Editing a nanobody against a phosphopantetheine binding protein

The target is a phosphopantetheine binding protein from the Terrabacteria group, possibly one domain of it: MRDQTVVDVVFEEWRSALGAEHPAEDDDFFAAGGDSQLALQMVSRIERRLDIRFPLEVLFIEGTLGSVLNACEERVSA

The starting nanobody, numbered sequentially along the chain: EVQLVESGGGLVQPGGSLRLSCTTSTSIRVLARMGWYRQAPGKQRELVASITADGDTKYADSMKGRFTISRDNARNTVFLEMNNLTTEDTAVYYCNALRVWSRDDFDIYWGQGTQVTVSS

This is the structural model for those sequences.
């Protein structure tokens, strides 16, 4: 079961950055219109709200909302 | 300012095959990730397949087993082999590339797209 605080923050920031109404875990950041500026802004807000250091390479390699959630959950648990 | 040029699109019958090519204006080895995306009329753009500089591949679940992404570093080209095509595969296919300068500085490049039409 996912951490609800992480889910709430990540979904809100993803939705805000990309304009997605109903984000799904399989959604790809770049397919949804993401670019470098949006990625950096979204990640910065997530890092501040969750008090973590997000591995930006997750977006480069994986690119999905689910991968962002997983990475955030790992960092919050550390 | 990386330029990406797609080719190989066209009209094909259901069950047919096509090979798409995407040639880059820079050495493909400096690109961290390349990929193919597609967009059908009235639908959101979706990932089809991607490949990293290290050769790691990823496919959307619906394309698994029918499509193969590969790269030829010597020709600065990425390929998408598409087999057993159906009308649902009709879309504009876009080549995409990611160049990473640093953790906080990267660029995303898109080609103009090549039309694939699957029709009987």
């Amino acid at each position: 079961m996912r951490d609800q605080t992480v889910v709430d923050v990540v979904f809100e920031e993803w939705r805000s950055a990309l304009g997605a109404e109903h984000p799904a875990e399989d959604d790809d950041f770049f397919a949804a219109g993401g670019d470098s500026q949006l990625a950096l802004q979204m990640v910065s807000r997530i890092e501040r709200r969750l008090d973590i250091r997000f591995p930006l390479e997750v977006l480069f390699i994986e690119g999905t909302l689910g991968s962002v959630l997983n990475a955030c959950e790992e960092r919050v648990s550390a | 300012e990386v330029q990406l040029v797609e080719s190989g699109g066209g009209l094909v019958q259901p069950g047919g095959s096509l090979r798409l090519s995407c040639t880059t204006s820079t050495s493909i080895r400096v690109l961290a990730r390349m990929g193919w995306y597609r967009q059908a009329p009235g639908k959101q753009r979706e990932l089809v397949a991607s490949i990293t500089a290290d050769g790691d591949t990823k496919y959307a679940d619906s394309m698994k087993g029918r499509f193969t992404i590969s790269r030829d570093n010597a020709r600065n080209t990425v390929f998408l082999e598409m087999n057993n095509l159906t009308t649902e595969d009709t879309a504009v296919y876009y080549c995409n590339a990611l160049r990473v300068w640093s953790r906080d500085d990267f660029d995303i490049y898109w080609g103009q797209g090549t039309q694939v039409t699957v029709s009987s």

Every structure and binding effect described here is a computed prediction, not a measurement.

The first variant is R33L/D104N/I108M, and its predicted interaction with the target suffers badly. In the starting nanobody, R33 in CDR1 forms a salt bridge with target D28, while in CDR3 I108 rests against target F30 and D35 and D104 makes only glancing contact. Leucine cannot keep that charge pair, a plausible cost, but the variant has no reliable pose to confirm it. The starting design remains the incumbent, the base for further edits.

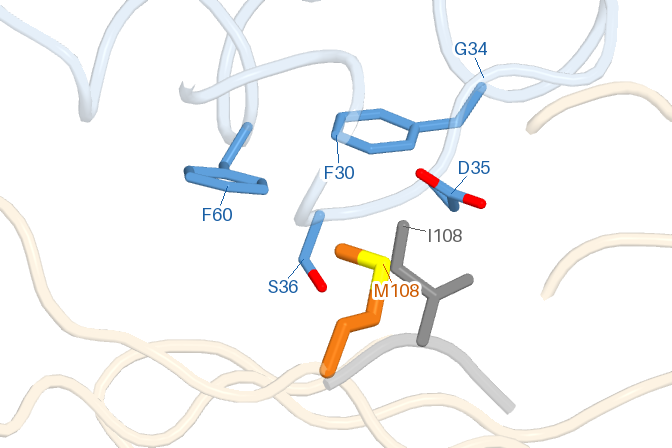
I108M, with the old side chain gray, the new one orange, and target residues including F30, D35 and F60 blue. In every panel, a dashed line is a polar contact in that particular model; the text counts only contacts that most of the models share.

R103I/F106W/I108L, all in CDR3, makes predicted binding about the same. Binder R103 gives up a salt bridge to target E47 and a hydrogen bond to the target's F54 backbone, but isoleucine removes a positive charge near target R53 and meets target L56 and F60. Binder W106 trades target L40 and L56 for F30 and D35, and binder L108 keeps only target F30. The exchanges may cancel out, and none is kept.

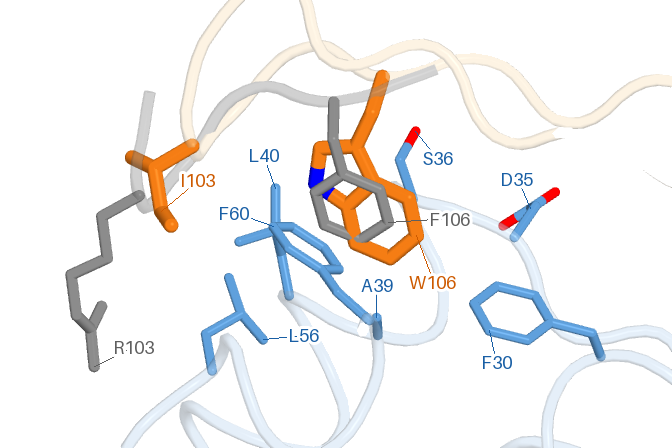
F106W and R103I beside target F30, S36, L56 and F60.

Checked in silico, T52I/D104T/F106Y looks like a downgrade. The incumbent's T52 in CDR2 touches target I61, and its F106 nestles among target S36, A39, L40, L56 and F60. A tyrosine hydroxyl may be unwelcome in that mostly hydrophobic patch, though the new contacts are too uncertain to tell.

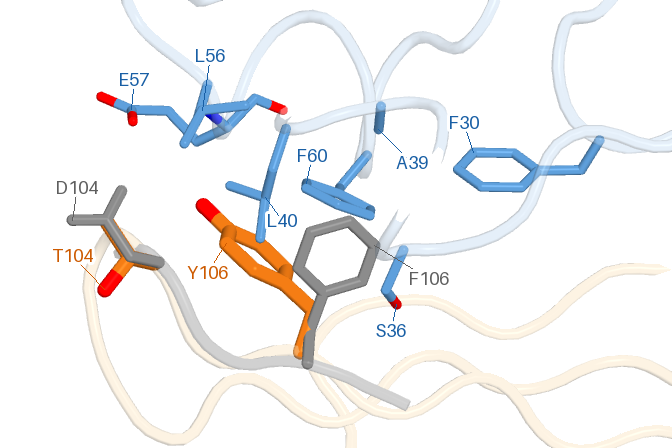
F106Y and D104T near target S36, L40, L56 and F60.

With T52I/V100F/R103S, the modelled interaction is essentially unaffected, so the incumbent stays. Binder F100 leans on target F60 as valine does, while binder I52 and S103 only graze target I61 and L56, respectively. Binder L98 gains target F30, and binder F106 loses target L40. Again the salt bridge to target E47 disappears without a net penalty, which suggests it is dispensable.

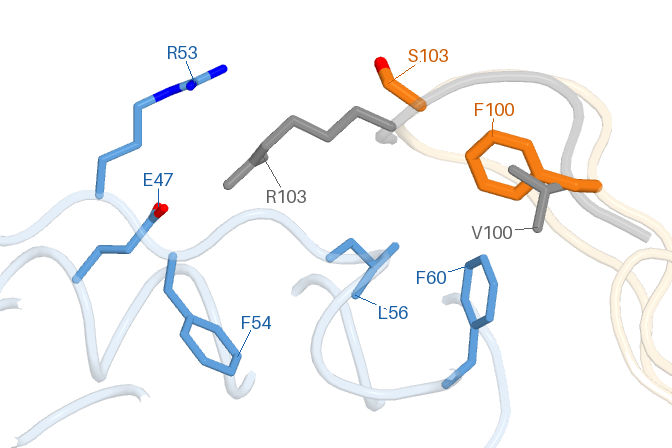
R103S and V100F with target E47, R53, L56 and F60.

R103F/F106L/I108L makes predicted binding weaker, and no dependable pose emerges. Both I108L and the loss of the arginine appear in an earlier neutral variant, so suspicion falls on the others. Leucine may underfill the site by target L56 and F60, or a ring may fit poorly at binder position 103.

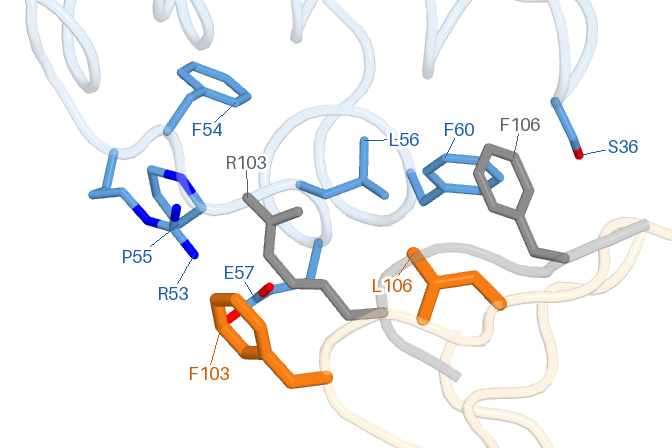
F106L and R103F near target F54, L56 and F60.

In silico, L98G/F106Y/I108M looks like a major downgrade. The incumbent's L98 and F106 both contact target F60, and its I108 covers target F30. Glycine removes a side chain and adds flexibility, so this hydrophobic cluster may come apart, but there is no trustworthy bound structure to check.

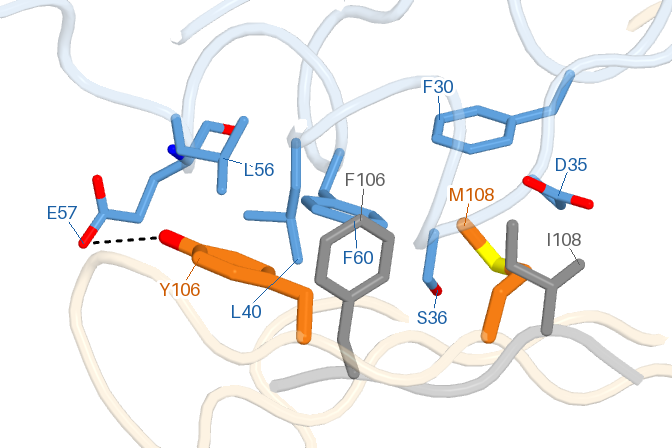
F106Y and I108M alongside target F30, D35, L56 and F60.

The predicted interaction between the target and the R103L/D104S/F106L variant suffers heavily, and its placement is unresolved. Binder D104 only brushes target L40 and L56, so the lost ring at binder position 106 is the more obvious suspect. An effect of the aspartate on loop shape remains possible.

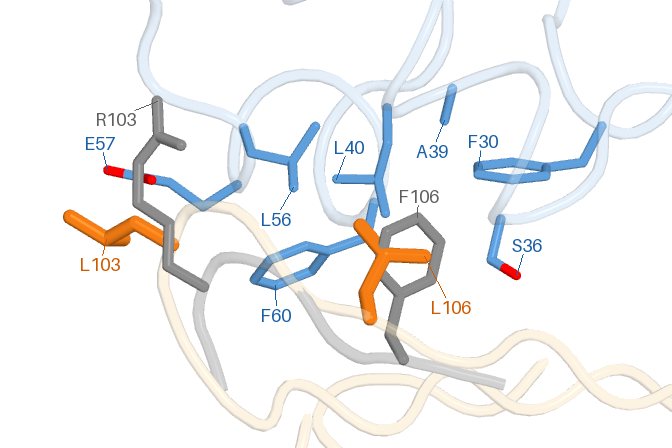
F106L and R103L with target S36, L40, L56 and F60.

L98K/R103L/F106H makes computed binding much weaker. Lysine and histidine replace two hydrophobic partners of target F60 with a charge and a polar ring, both probably costly to bury. That is an inference from the old contacts, since the variant cannot be placed reliably.

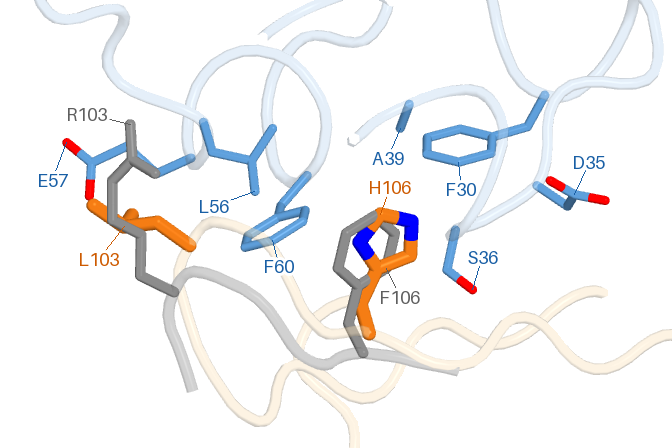
R103L and F106H laid onto the incumbent's pose, near target S36, L56 and F60.

Checked in silico, T52I/L98I/R103E looks like an upgrade. Binder I52 keeps the contact with target I61, and binder I98 reaches target F30 as well as F60, although binder F106 loses target L40. Binder E103 merely skims target L56, giving up the arginine's bonds but also its likely repulsion from target R53. The neutral T52I/V100F/R103S variant has similar contact changes, so the negative charge or the branching at position 98 may make the difference, but neither is isolated. All three edits carry forward in the new incumbent.

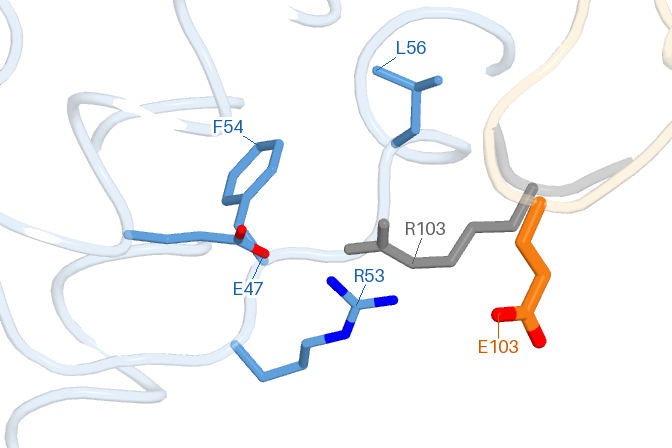
R103E with target E47, R53, F54 and L56.

With R33E/E103S/F106L, the modelled interaction suffers severely, leaving no credible pose. The new incumbent's R33 pairs with target D28 and hydrogen bonds to the backbone of target F60. Glutamate would face that aspartate with a like charge, while F106L again removes a well-surrounded ring.

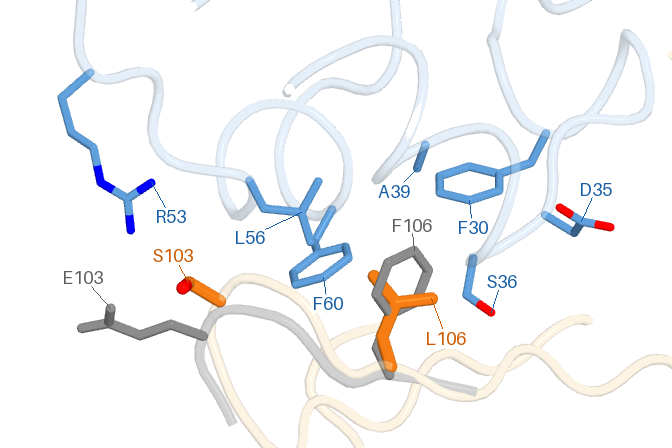
F106L and E103S laid onto the incumbent's pose, by target F30, R53, L56 and F60.

R33M/I98V/F106T makes predicted binding far weaker. Methionine cannot form a salt bridge with target D28, and valine and threonine offer less surface to target F30 and F60. Polar and hydrophobic losses probably add up, though the resulting geometry is uncertain.

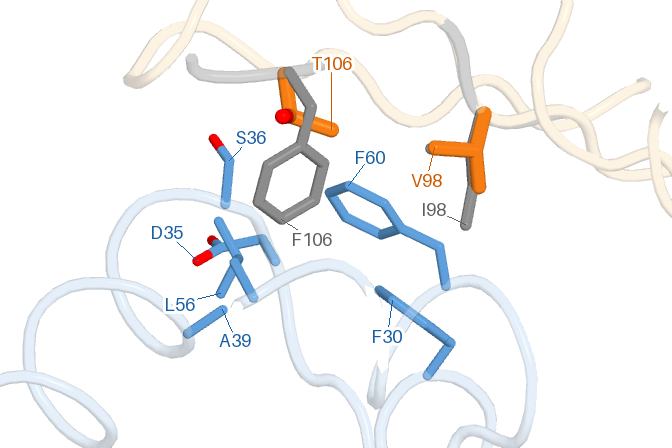
F106T and I98V overlaid on the incumbent's pose, with target F30, L56 and F60.

By computation, I52F/K58S/D104T looks like a steep downgrade. Binder F52 still meets target I61, and binder T104 remains peripheral. However, K58S removes a CDR2 salt bridge to target E62, and binder R33 loses its hydrogen bond to the target's F60 backbone. Those polar losses are the likeliest explanation.

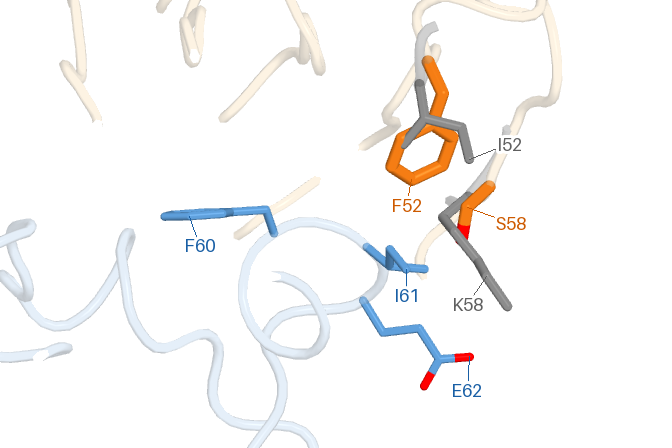
I52F and K58S beside target F60, I61 and E62.

The predicted interaction with the R33Y/E103D/F106P variant suffers greatly. The incumbent's F106 supplies both a ring and a backbone hydrogen bond to target S36. Proline removes the aromatic surface and constrains that backbone, while tyrosine drops the charge facing target D28. Either could explain why no convincing pose appears.

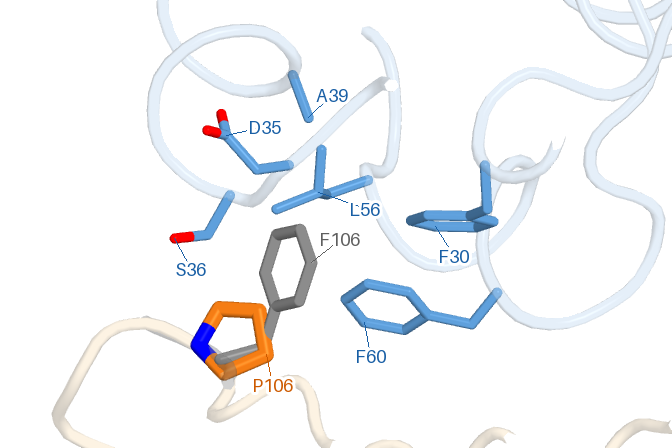
F106P laid onto the incumbent's pose, among target F30, S36, L56 and F60.

E103M/D104F/I108H makes modelled binding much weaker. Binder M103 and F104 hardly reach the target, much like the residues they replace, and binder H108 keeps the isoleucine's contacts with target F30 and D35. The contacts do not explain a drop this large.

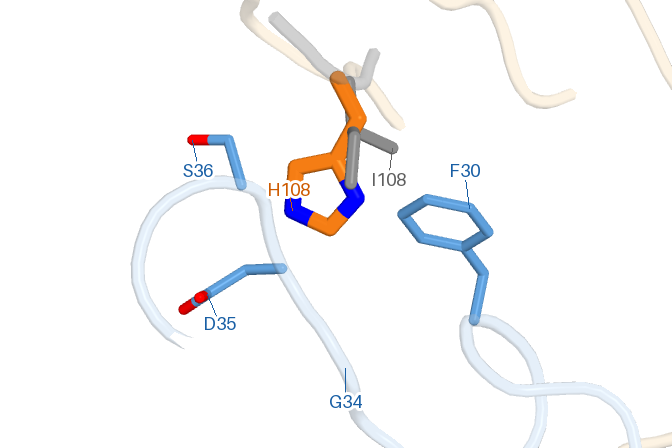
I108H next to target F30, G34, D35 and S36.

Checked in silico, K58M/F106I/I108V looks like a downgrade. Binder M58 loses the salt bridge to target E62. Binder I106 holds target L56 and F60 and adds E57, but lets go of target F30, S36 and A39. Binder V108 trades target D35 for F60, and binder I52 leaves target I61. The rearranged contacts apparently fail to replace the lysine and the ring.

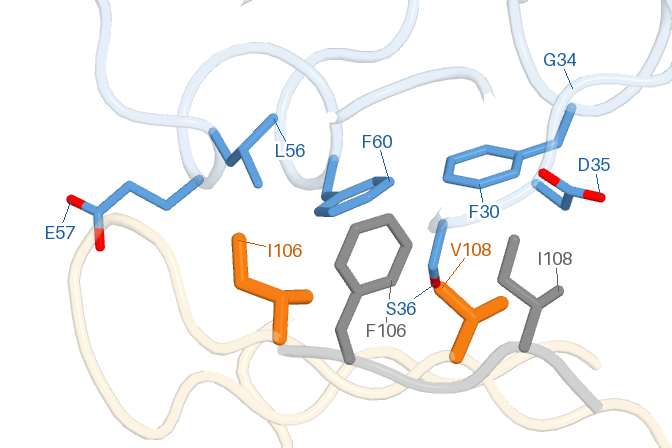
F106I and I108V with target F30, S36, L56, E57 and F60.

With V100L/D104Y/I108E, the predicted interaction benefits greatly, and the pose shifts. Where the aspartate makes almost no contact, binder Y104 lies against target R53, F54 and P55 and hydrogen bonds to target R75. Binder position 100 moves from target F60 to E57 and I61, and binder E108 swaps the packing on target F30 and D35 for a hydrogen bond to target S36.

Binder R33 and Y37 release target D28, while binder R33 and L47 settle onto target F30. Tyrosine's combination of ring and hydroxyl seems well suited to the new site, but the gain belongs to the three edits together. This variant becomes the incumbent.

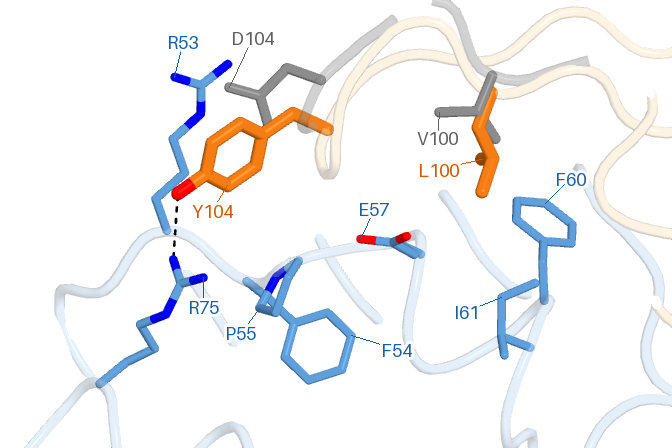
D104Y and V100L, with the old binder laid onto the new pose, near target R53, P55, E57, I61 and R75.

Y59D/I98V/Y104G makes predicted binding far weaker. Binder D59 loses a faint contact with target A31, and binder V98 still reaches target F60, but glycine forfeits all of the tyrosine's contacts. The pose shifts and binder Y37 returns to target D28, which hints that binder Y104 helps hold the newer arrangement.

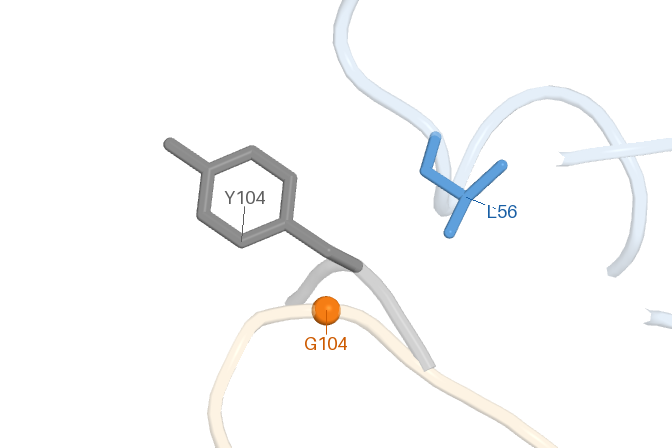
Y104G near target L56, with the old binder laid onto the new pose.

In silico, I52T/D56R/Y104S looks like a downgrade. Binder T52 loosens the contact with target I61, and binder R56, at a previously unengaged position, only grazes target I61 and E62. Binder S104 keeps a hydroxyl but loses the packing and the bond to target R75, probably because it is too short.

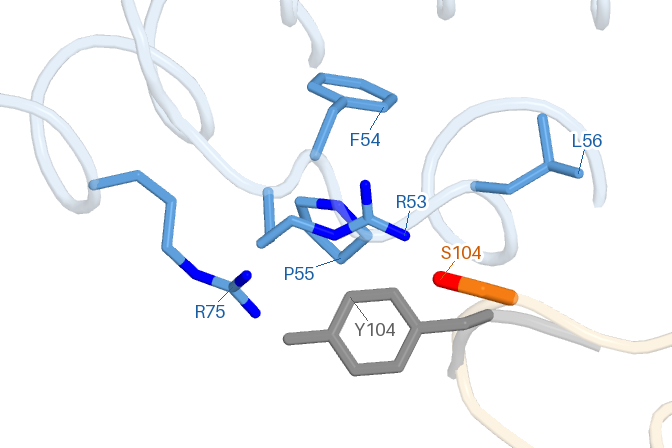
Y104S with target R53, F54, P55, L56 and R75.

The computed interaction with the R33M/E103L/E108Y variant suffers sharply. In the incumbent's shifted pose, binder R33 lies against target F30 and F60. Binder E103 forms a salt bridge with target R75 and backbone hydrogen bonds with target L56 and E57, despite the latter's like charge. Leucine cannot keep that bridge, and tyrosine may not fit where binder E108 bonds to target S36. Without a reliable pose, the blame cannot be divided.

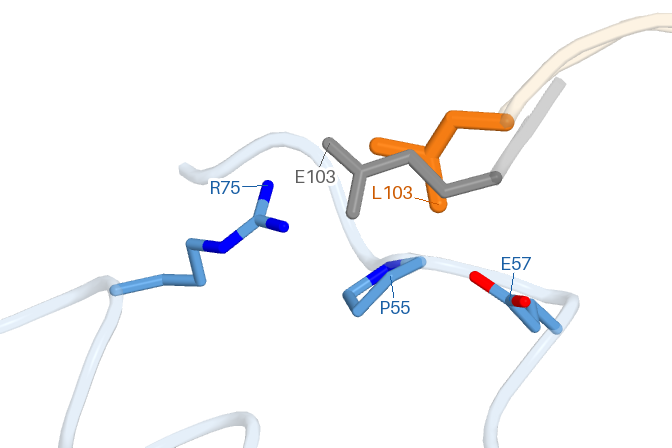
E103L laid onto the incumbent's pose, beside target P55, E57 and R75.

The best design overall is T52I/L98I/V100L/R103E/D104Y/I108E, predicted to bind far better than the start and with a confidently modelled interface: EVQLVESGGGLVQPGGSLRLSCTTSTSIRVLARMGWYRQAPGKQRELVASIIADGDTKYADSMKGRFTISRDNARNTVFLEMNNLTTEDTAVYYCNAIRLWSEYDFDEYWGQGTQVTVSS

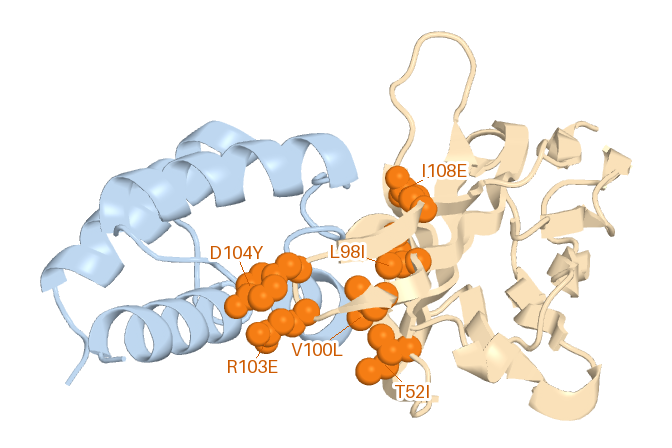
The final complex, with the target pale blue, the binder pale orange, and side chains that differ from the start as orange spheres.

The predictions favor a hydrophobic center around target F60. Binder F106 covers target S36, L40, L56 and F60, supported by aliphatic side chains at binder positions 98, on target F60, and 52 and 100, on target I61. Binder R33 and framework L47 cover target F30.

Around that center, they favor specific polar partners: tyrosine at binder position 104 and glutamate at 103 for target R75 and the stretch from R53 to E57, glutamate at 108 for target S36, and lysine at 58, which in the final pose pairs with target D28 and bonds to the target's E62 backbone.

They disfavor variants that replace binder R33 or K58, shrink Y104, put glycine or lysine at 98, or exchange F106, where only tryptophan appears in a variant that holds level. Because the edits always come in threes, each of these preferences is an inference from combinations.